Mutating a nanobody against a BON domain-containing protein

The target is a BON domain-containing protein from a Chloroflexota bacterium.

Target sequence: MNEPIYNLQHQIQAAFMEDRDMKDYGIEVLDSNGIVTLRGTVPTQAIGDRAEAIVREMDGVTSVINELDVV

Starting nanobody, numbered sequentially along the chain: QVQLVESGGGSVQAGGSLRLSCAASGNIFSLAIAGWFRQGPGKEREGVASIITRSGSTYYTDSVKGRFTISQDNAKNTIYLQMNSLKPEDTAMYFCAGLSFSPTGGGIKPDKEYWGRGTQVTVSS

Folding the sequences together gives this model.
């Protein structure tokens, strides 16, 4: 068991910034015991899909509710 | 490979202010997340504040919201904690900590934790 010293919400925000294809879109991340909700706007469906994919790979995530809007 | 060195601790009267500094060797962006933890007498270590180094996004524990501010100076590879309106309950050893990420198992995930040796903050009534 590895409980990282920073919470899952913060880890996900950091993971977005480490990804080569992601920029700071201001995506809101809400975590409830591994059920992660993404809210906000992104420029393309591909970016929204990428954000969801990043979250699904994080340890401790059981499901992702993707509420991102393409604008 | 990252060394973290805290400074700025000391003794202050309740209501006073202190600014802690955490100097990181090398590039601050080697730490995906950096922040401050504290451990008071007889208590477990708790998170105080954190920052996403590449975006500047911040998080605070409830007991310090509105009083403490975390920030970074990328040119100096330094993370700060400005502590205002200090209370005796804030008395603790304050530690700077960072978390690096690396690819593991098909994704970018937490890798190593880095800890400073701590700096003492004492708030007298």

Every structure and binding outcome here is computed; none has been measured.

1. The first candidate puts glutamine in place of nanobody Gly35, whose backbone hydrogen-bonds to target Tyr6, and histidine in place of Gly105, which grazes target Glu57. What's the likely effect? Prediction: a large loss in binding. Gln35 touches target Ile5, His105 finds no steady partner, and target Tyr6 loses both backbone hydrogen bonds from the nanobody. The added side chain at 35 probably crowds that tyrosine.

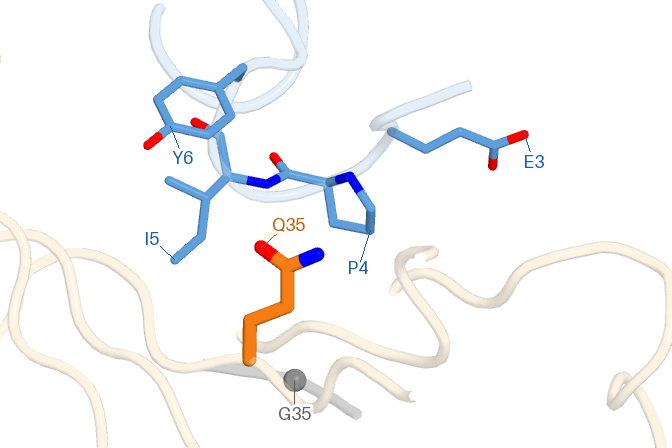
Glutamine in place of Gly35 near target Ile5 and Tyr6, with the old side chain gray, the new one orange and target residues blue. Only one of the repeated predictions is pictured each time, with dashes for its possible hydrogen bonds; only those that persist from model to model count as bonds in the text.

2. Tyrosines replace Leu99, which rests on target Tyr6, and Phe101, which covers target Gln11, Ala14 and Ala15. Would they help or hurt? Prediction: hurt, badly. No reliable binding arrangement emerges, so contacts cannot explain the loss.

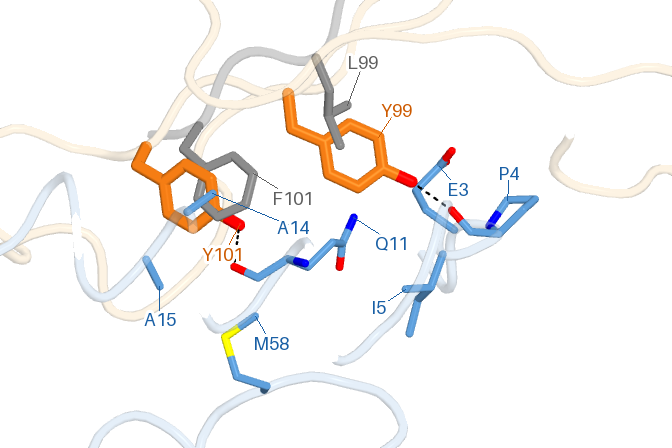
Tyrosines in place of Leu99 and Phe101, with target Ile5, Gln11, Ala14 and Ala15.

3. Arginines replace Pro103 and Gly107, two CDR3 residues without steady target contacts. Does this reduce binding? Prediction: no, it increases it. Arg103 hydrogen-bonds to the backbone of target Glu18 and Arg107 lies against target Glu57, although Lys109 loses its salt bridge to target Asp59. Long, positive side chains plausibly suit this acidic surface. This candidate becomes the working design.

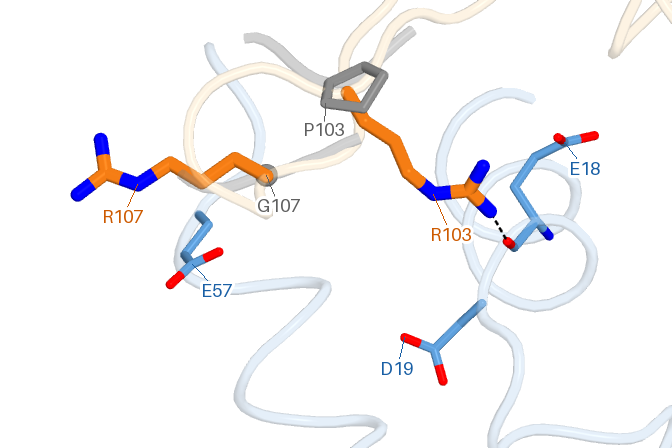
Arginines in place of Pro103 and Gly107, with target Glu18, Asp19 and Glu57.

4. Arginine replaces Ser55, which touches target Met17, and phenylalanine replaces Pro110, which touches target Pro4 and Gln11. True or false: this candidate and the working design bind about equally? Prediction: false; the candidate binds far worse. Arg55 gains a hydrogen bond to target Gln13 and a salt bridge to target Asp24, but Phe110 has no lasting contact, and both backbone bonds to target Tyr6 vanish. The new polar contacts apparently cannot compensate.

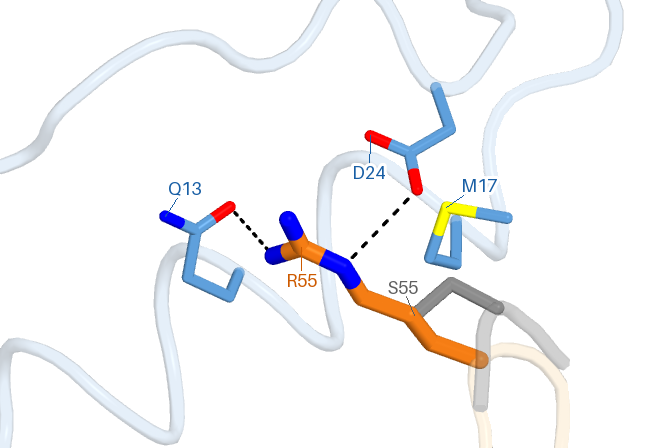
Arginine in place of Ser55, with target Gln13, Met17 and Asp24.

5. Isoleucine replaces Gly35, the hydrogen-bond partner of target Tyr6, and arginine replaces Ile108, which lies against target Ala15, Glu18 and Asp19. Would this bind better or worse than the working design? Prediction: much worse. The nanobody shifts, with Arg108 forming a salt bridge to target Glu57 and Ile35 touching target Ile5 and Tyr6 without the hydrogen bond. Bulk at 35 may be dislodging it.

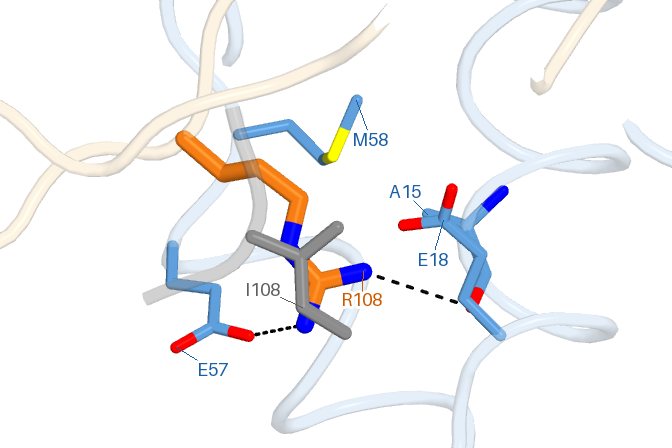
Arginine in place of Ile108, with the binders superimposed, near target Ala15, Glu18, Glu57 and Met58.

6. Isoleucine replaces Ser57, which has no steady contact, and aspartate replaces Glu113, which leans on target Ile5. What's the likely effect? Prediction: a loss in binding. Ile57 finds no partner, Asp113 only brushes target Tyr6, and Gly35 loses its hydrogen bond. Aspartate, one carbon shorter, may cover target Ile5 less well.

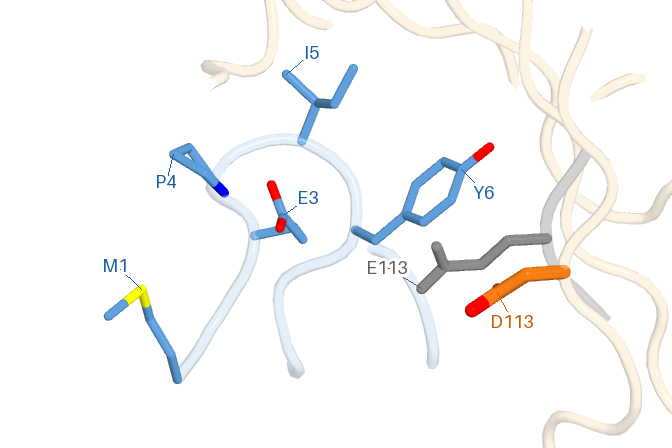
Aspartate in place of Glu113, with target Pro4, Ile5 and Tyr6.

7. Histidine replaces Ile52, which sits on target Gln13 and Ala14, and asparagine replaces Arg103, which bonds to the backbone of target Glu18. Would they help or hurt? Prediction: hurt. His52 hydrogen-bonds to target Glu18, but Arg54 stops packing against target Met17 and Glu18, and Asn103 has no stable contact. Either the more polar residue at 52 or the lost reach and charge at 103 could be responsible.

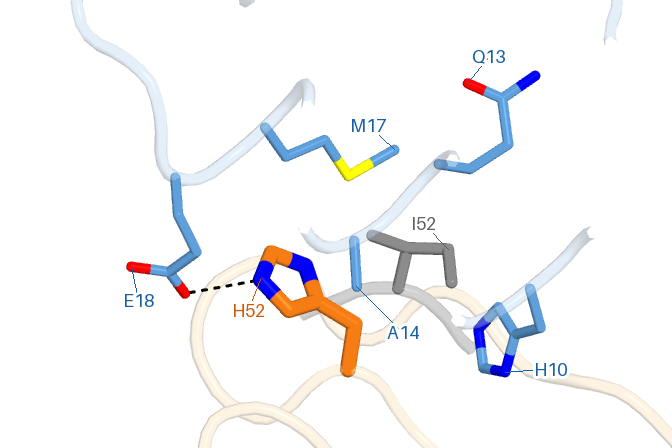
Histidine in place of Ile52, with target Gln13, Ala14, Met17 and Glu18.

8. Glycine replaces Ser55, beside target Met17, and serine replaces Phe101, over target Gln11, Ala14 and Ala15. Does this reduce binding? Prediction: yes, sharply. Gly55 hardly reaches the methionine, Ser101 loses hold of the helix, and the nanobody moves. Serine is probably too small and polar to cover the two alanines.

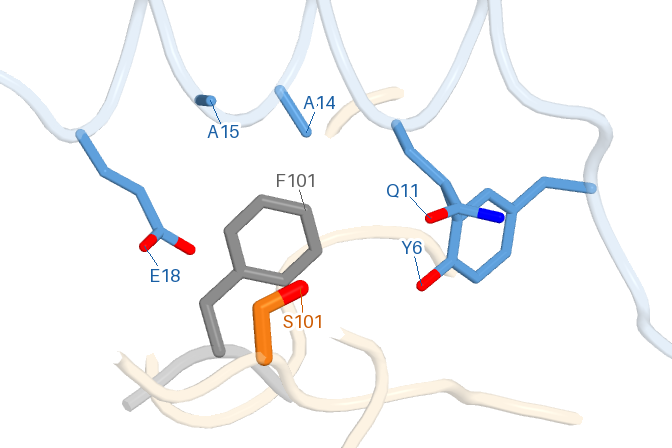
Serine in place of Phe101, with target Gln11, Ala14 and Ala15.

9. Tyrosine replaces Ala97, whose backbone bonds to target Tyr6, and leucine replaces Ile108, against target Ala15, Glu18 and Asp19. True or false: binding stays about the same? Prediction: false; it is far weaker. Leu108 keeps the first two contacts. Tyr97 trades the hydrogen bond for packing, while Leu99 leaves target Tyr6, and Glu113 and Trp115 leave target Ile5. The large ring likely wedges this region apart.

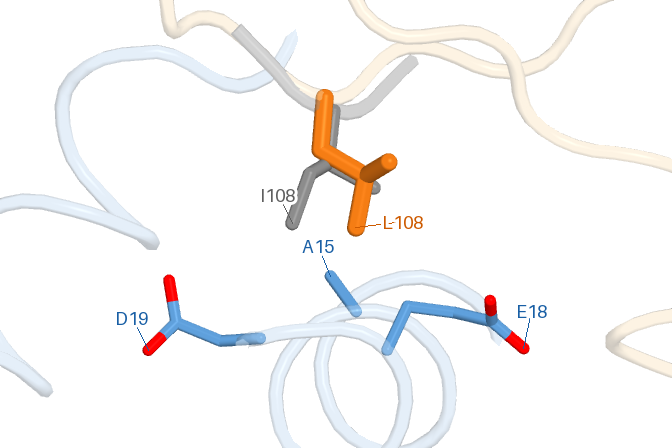
Leucine in place of Ile108, with target Ala15, Glu18 and Asp19.

10. Threonine replaces Ser50, which touches target Tyr6 and hydrogen-bonds to target His10, and methionine replaces Phe101, over target Gln11, Ala14 and Ala15. Would this bind better or worse? Prediction: better. Thr50 hydrogen-bonds to target Asn2 and packs against target Pro4 and His10. Met101 keeps the phenylalanine's contacts and adds target Glu18. A flexible nonpolar chain may follow the helix well, though either mutation could supply the gain. Both join the working design.

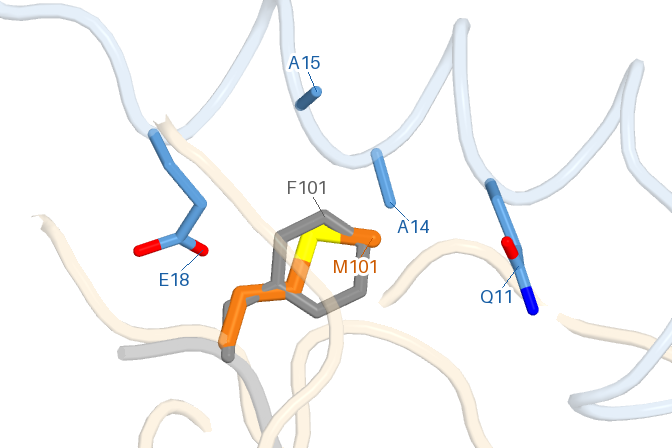
Methionine in place of Phe101, with target Gln11, Ala14, Ala15 and Glu18.

11. Leucine replaces Ile28, which has no steady contact, and glycine replaces Ser55, which touches target Met17. What's the likely effect? Prediction: a loss in binding. Leu28 also stays clear of the target, and Gly55 only skims the methionine. Removing the serine side chain probably costs packing and may loosen CDR2.

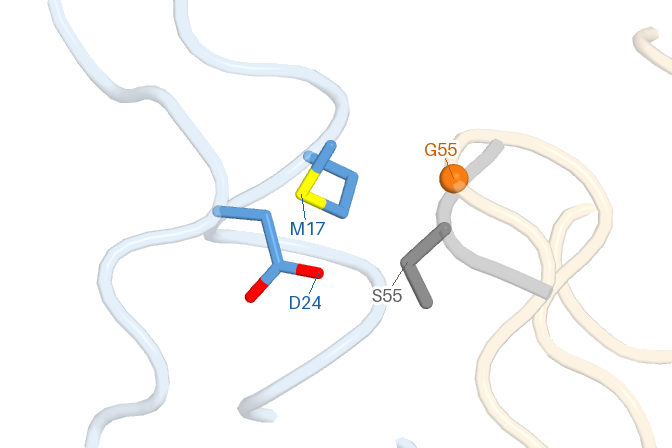
Glycine in place of Ser55, with target Met17 and Asp24.

12. Leucine replaces Ala34 and isoleucine replaces Ser57; neither old residue has a steady target contact. Would they help or hurt? Prediction: help. Leu34 grazes target Tyr6, Ile57 packs on target Gln13, and Tyr59 gains target Gln9, though Ala32 and Met101 each lose a contact. Broader CDR2 coverage of the helix may explain the gain, but Ile57 made no contact in candidate 6, so its value probably depends on context. The working design takes both mutations.

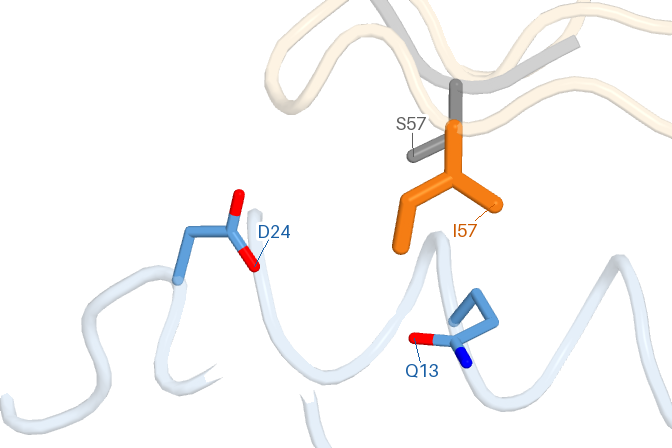
Isoleucine in place of Ser57, with target Gln13 and Asp24.

13. Phenylalanine returns in place of Met101, now on target Ala15 and Glu18. Glycine returns in place of Arg107, which now packs on target Glu57, bonds to its backbone and forms a salt bridge with target Asp59. Does this reduce binding? Prediction: yes, greatly. Phe101 touches more of the helix, but Gly107 keeps none of the arginine's contacts, and Gly35 loses its bond to target Tyr6. Releasing the acidic patch is a plausible cause.

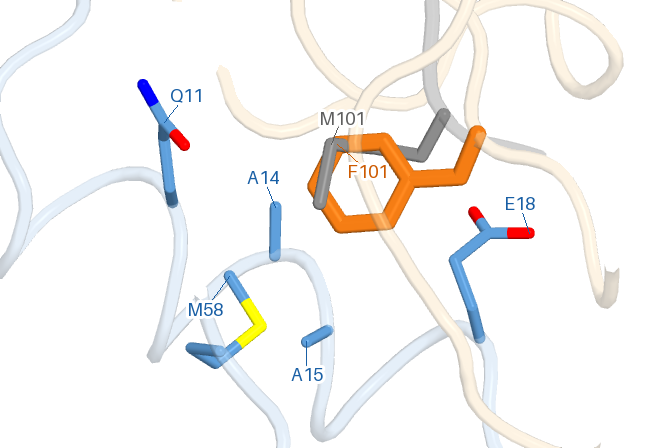
Phenylalanine in place of Met101, with target Gln11, Ala14, Ala15 and Glu18.

14. Proline replaces Ile33, which spans target Tyr6, His10 and Ala14, and isoleucine replaces Thr50, now on target Tyr6 and His10. True or false: this binds about as well as the working design? Prediction: false; it binds much worse. Ile50 keeps both contacts, but Pro33 loses target His10 and the nanobody shifts. Arg54 gives up its salt bridge to target Glu18 and approaches the like-charged target Lys23. Proline may distort CDR1.

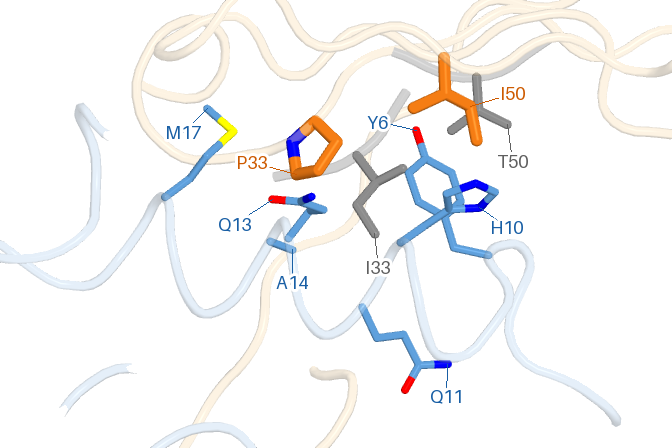
Proline in place of Ile33 and isoleucine in place of Thr50, with target Tyr6, His10, Ala14 and Met17.

15. Valine replaces Gly35, bonded to target Tyr6, and phenylalanine replaces Tyr59, which packs on target Gln9 and His10 and hydrogen-bonds to target Gln13. Would this bind better or worse? Prediction: far worse. Phe59 keeps the packing but lacks the hydroxyl for the bond. Val35 touches target Ile5, while Phe37, Thr50 and Ala97 all lose target Tyr6, again suggesting crowding.

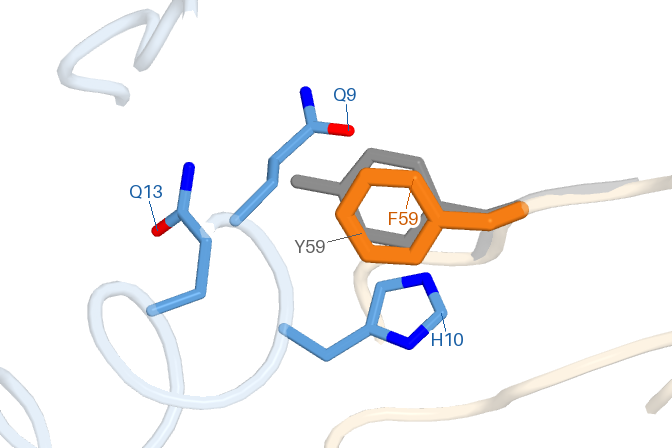
Phenylalanine in place of Tyr59, with target Gln9, His10 and Gln13.

16. Isoleucine replaces Leu34, which brushes target Tyr6, and valine replaces Gly35, which bonds to it. What's the likely effect? Prediction: a large loss in binding. Ile34 makes no steady contact, Val35 meets target Ile5, and the same three residues lose target Tyr6. The repeated pattern points to valine, although it is never tested alone.

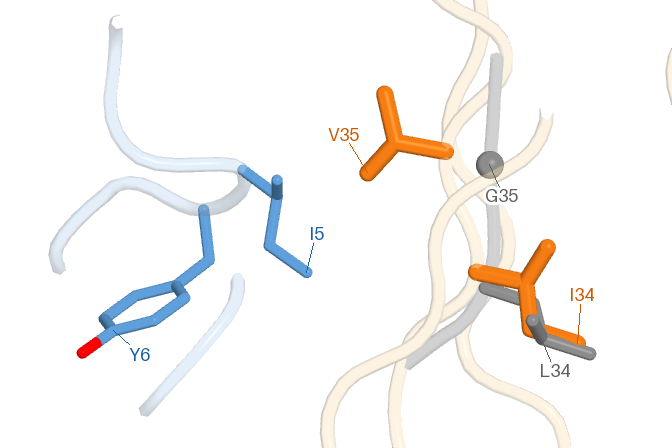
Isoleucine in place of Leu34 and valine in place of Gly35, with target Ile5 and Tyr6.

The best design overall is candidate 12, carrying Leu34, Thr50, Ile57, Met101, Arg103 and Arg107. It is predicted to bind far better than the starting nanobody, and its interface is modelled with confidence.

Final sequence: QVQLVESGGGSVQAGGSLRLSCAASGNIFSLAILGWFRQGPGKEREGVATIITRSGITYYTDSVKGRFTISQDNAKNTIYLQMNSLKPEDTAMYFCAGLSMSRTGGRIKPDKEYWGRGTQVTVSS

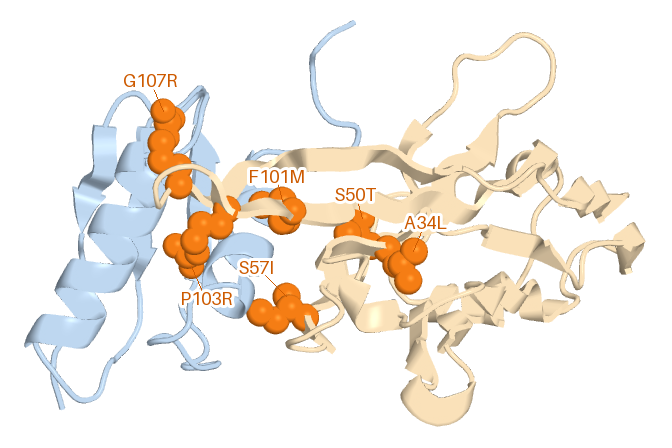
The final complex, with the target pale blue, the nanobody pale orange and the mutated side chains as orange spheres.

Because mutations came in pairs, lessons about single positions are inferences. The predictions favor, above all, leaving room for target Tyr6. Nanobody Gly35 and Ala97 hold it through backbone hydrogen bonds, with Ile33, Phe37, Thr50 and Leu99 packed around it, while Phe37, Glu113 and Trp115 cover target Ile5.

Along the target helix from Gln9 to Glu18, they favor nonpolar side chains at nanobody positions 33, 52, 57, 101 and 108, with Tyr59 bonding to target Gln13, Ser55 against target Met17 and Pro110 against target Pro4 and Gln11. At the acidic edge they favor arginines: Arg54 for target Glu18, Arg103 for target Asp19 (despite the nearby target Arg50), and Arg107 for target Glu57 and Asp59.

They disfavor larger residues at nanobody positions 35 and 97, a small polar residue at 101, glycine at 55 or 107, and new salt bridges gained at the expense of the grip on target Tyr6.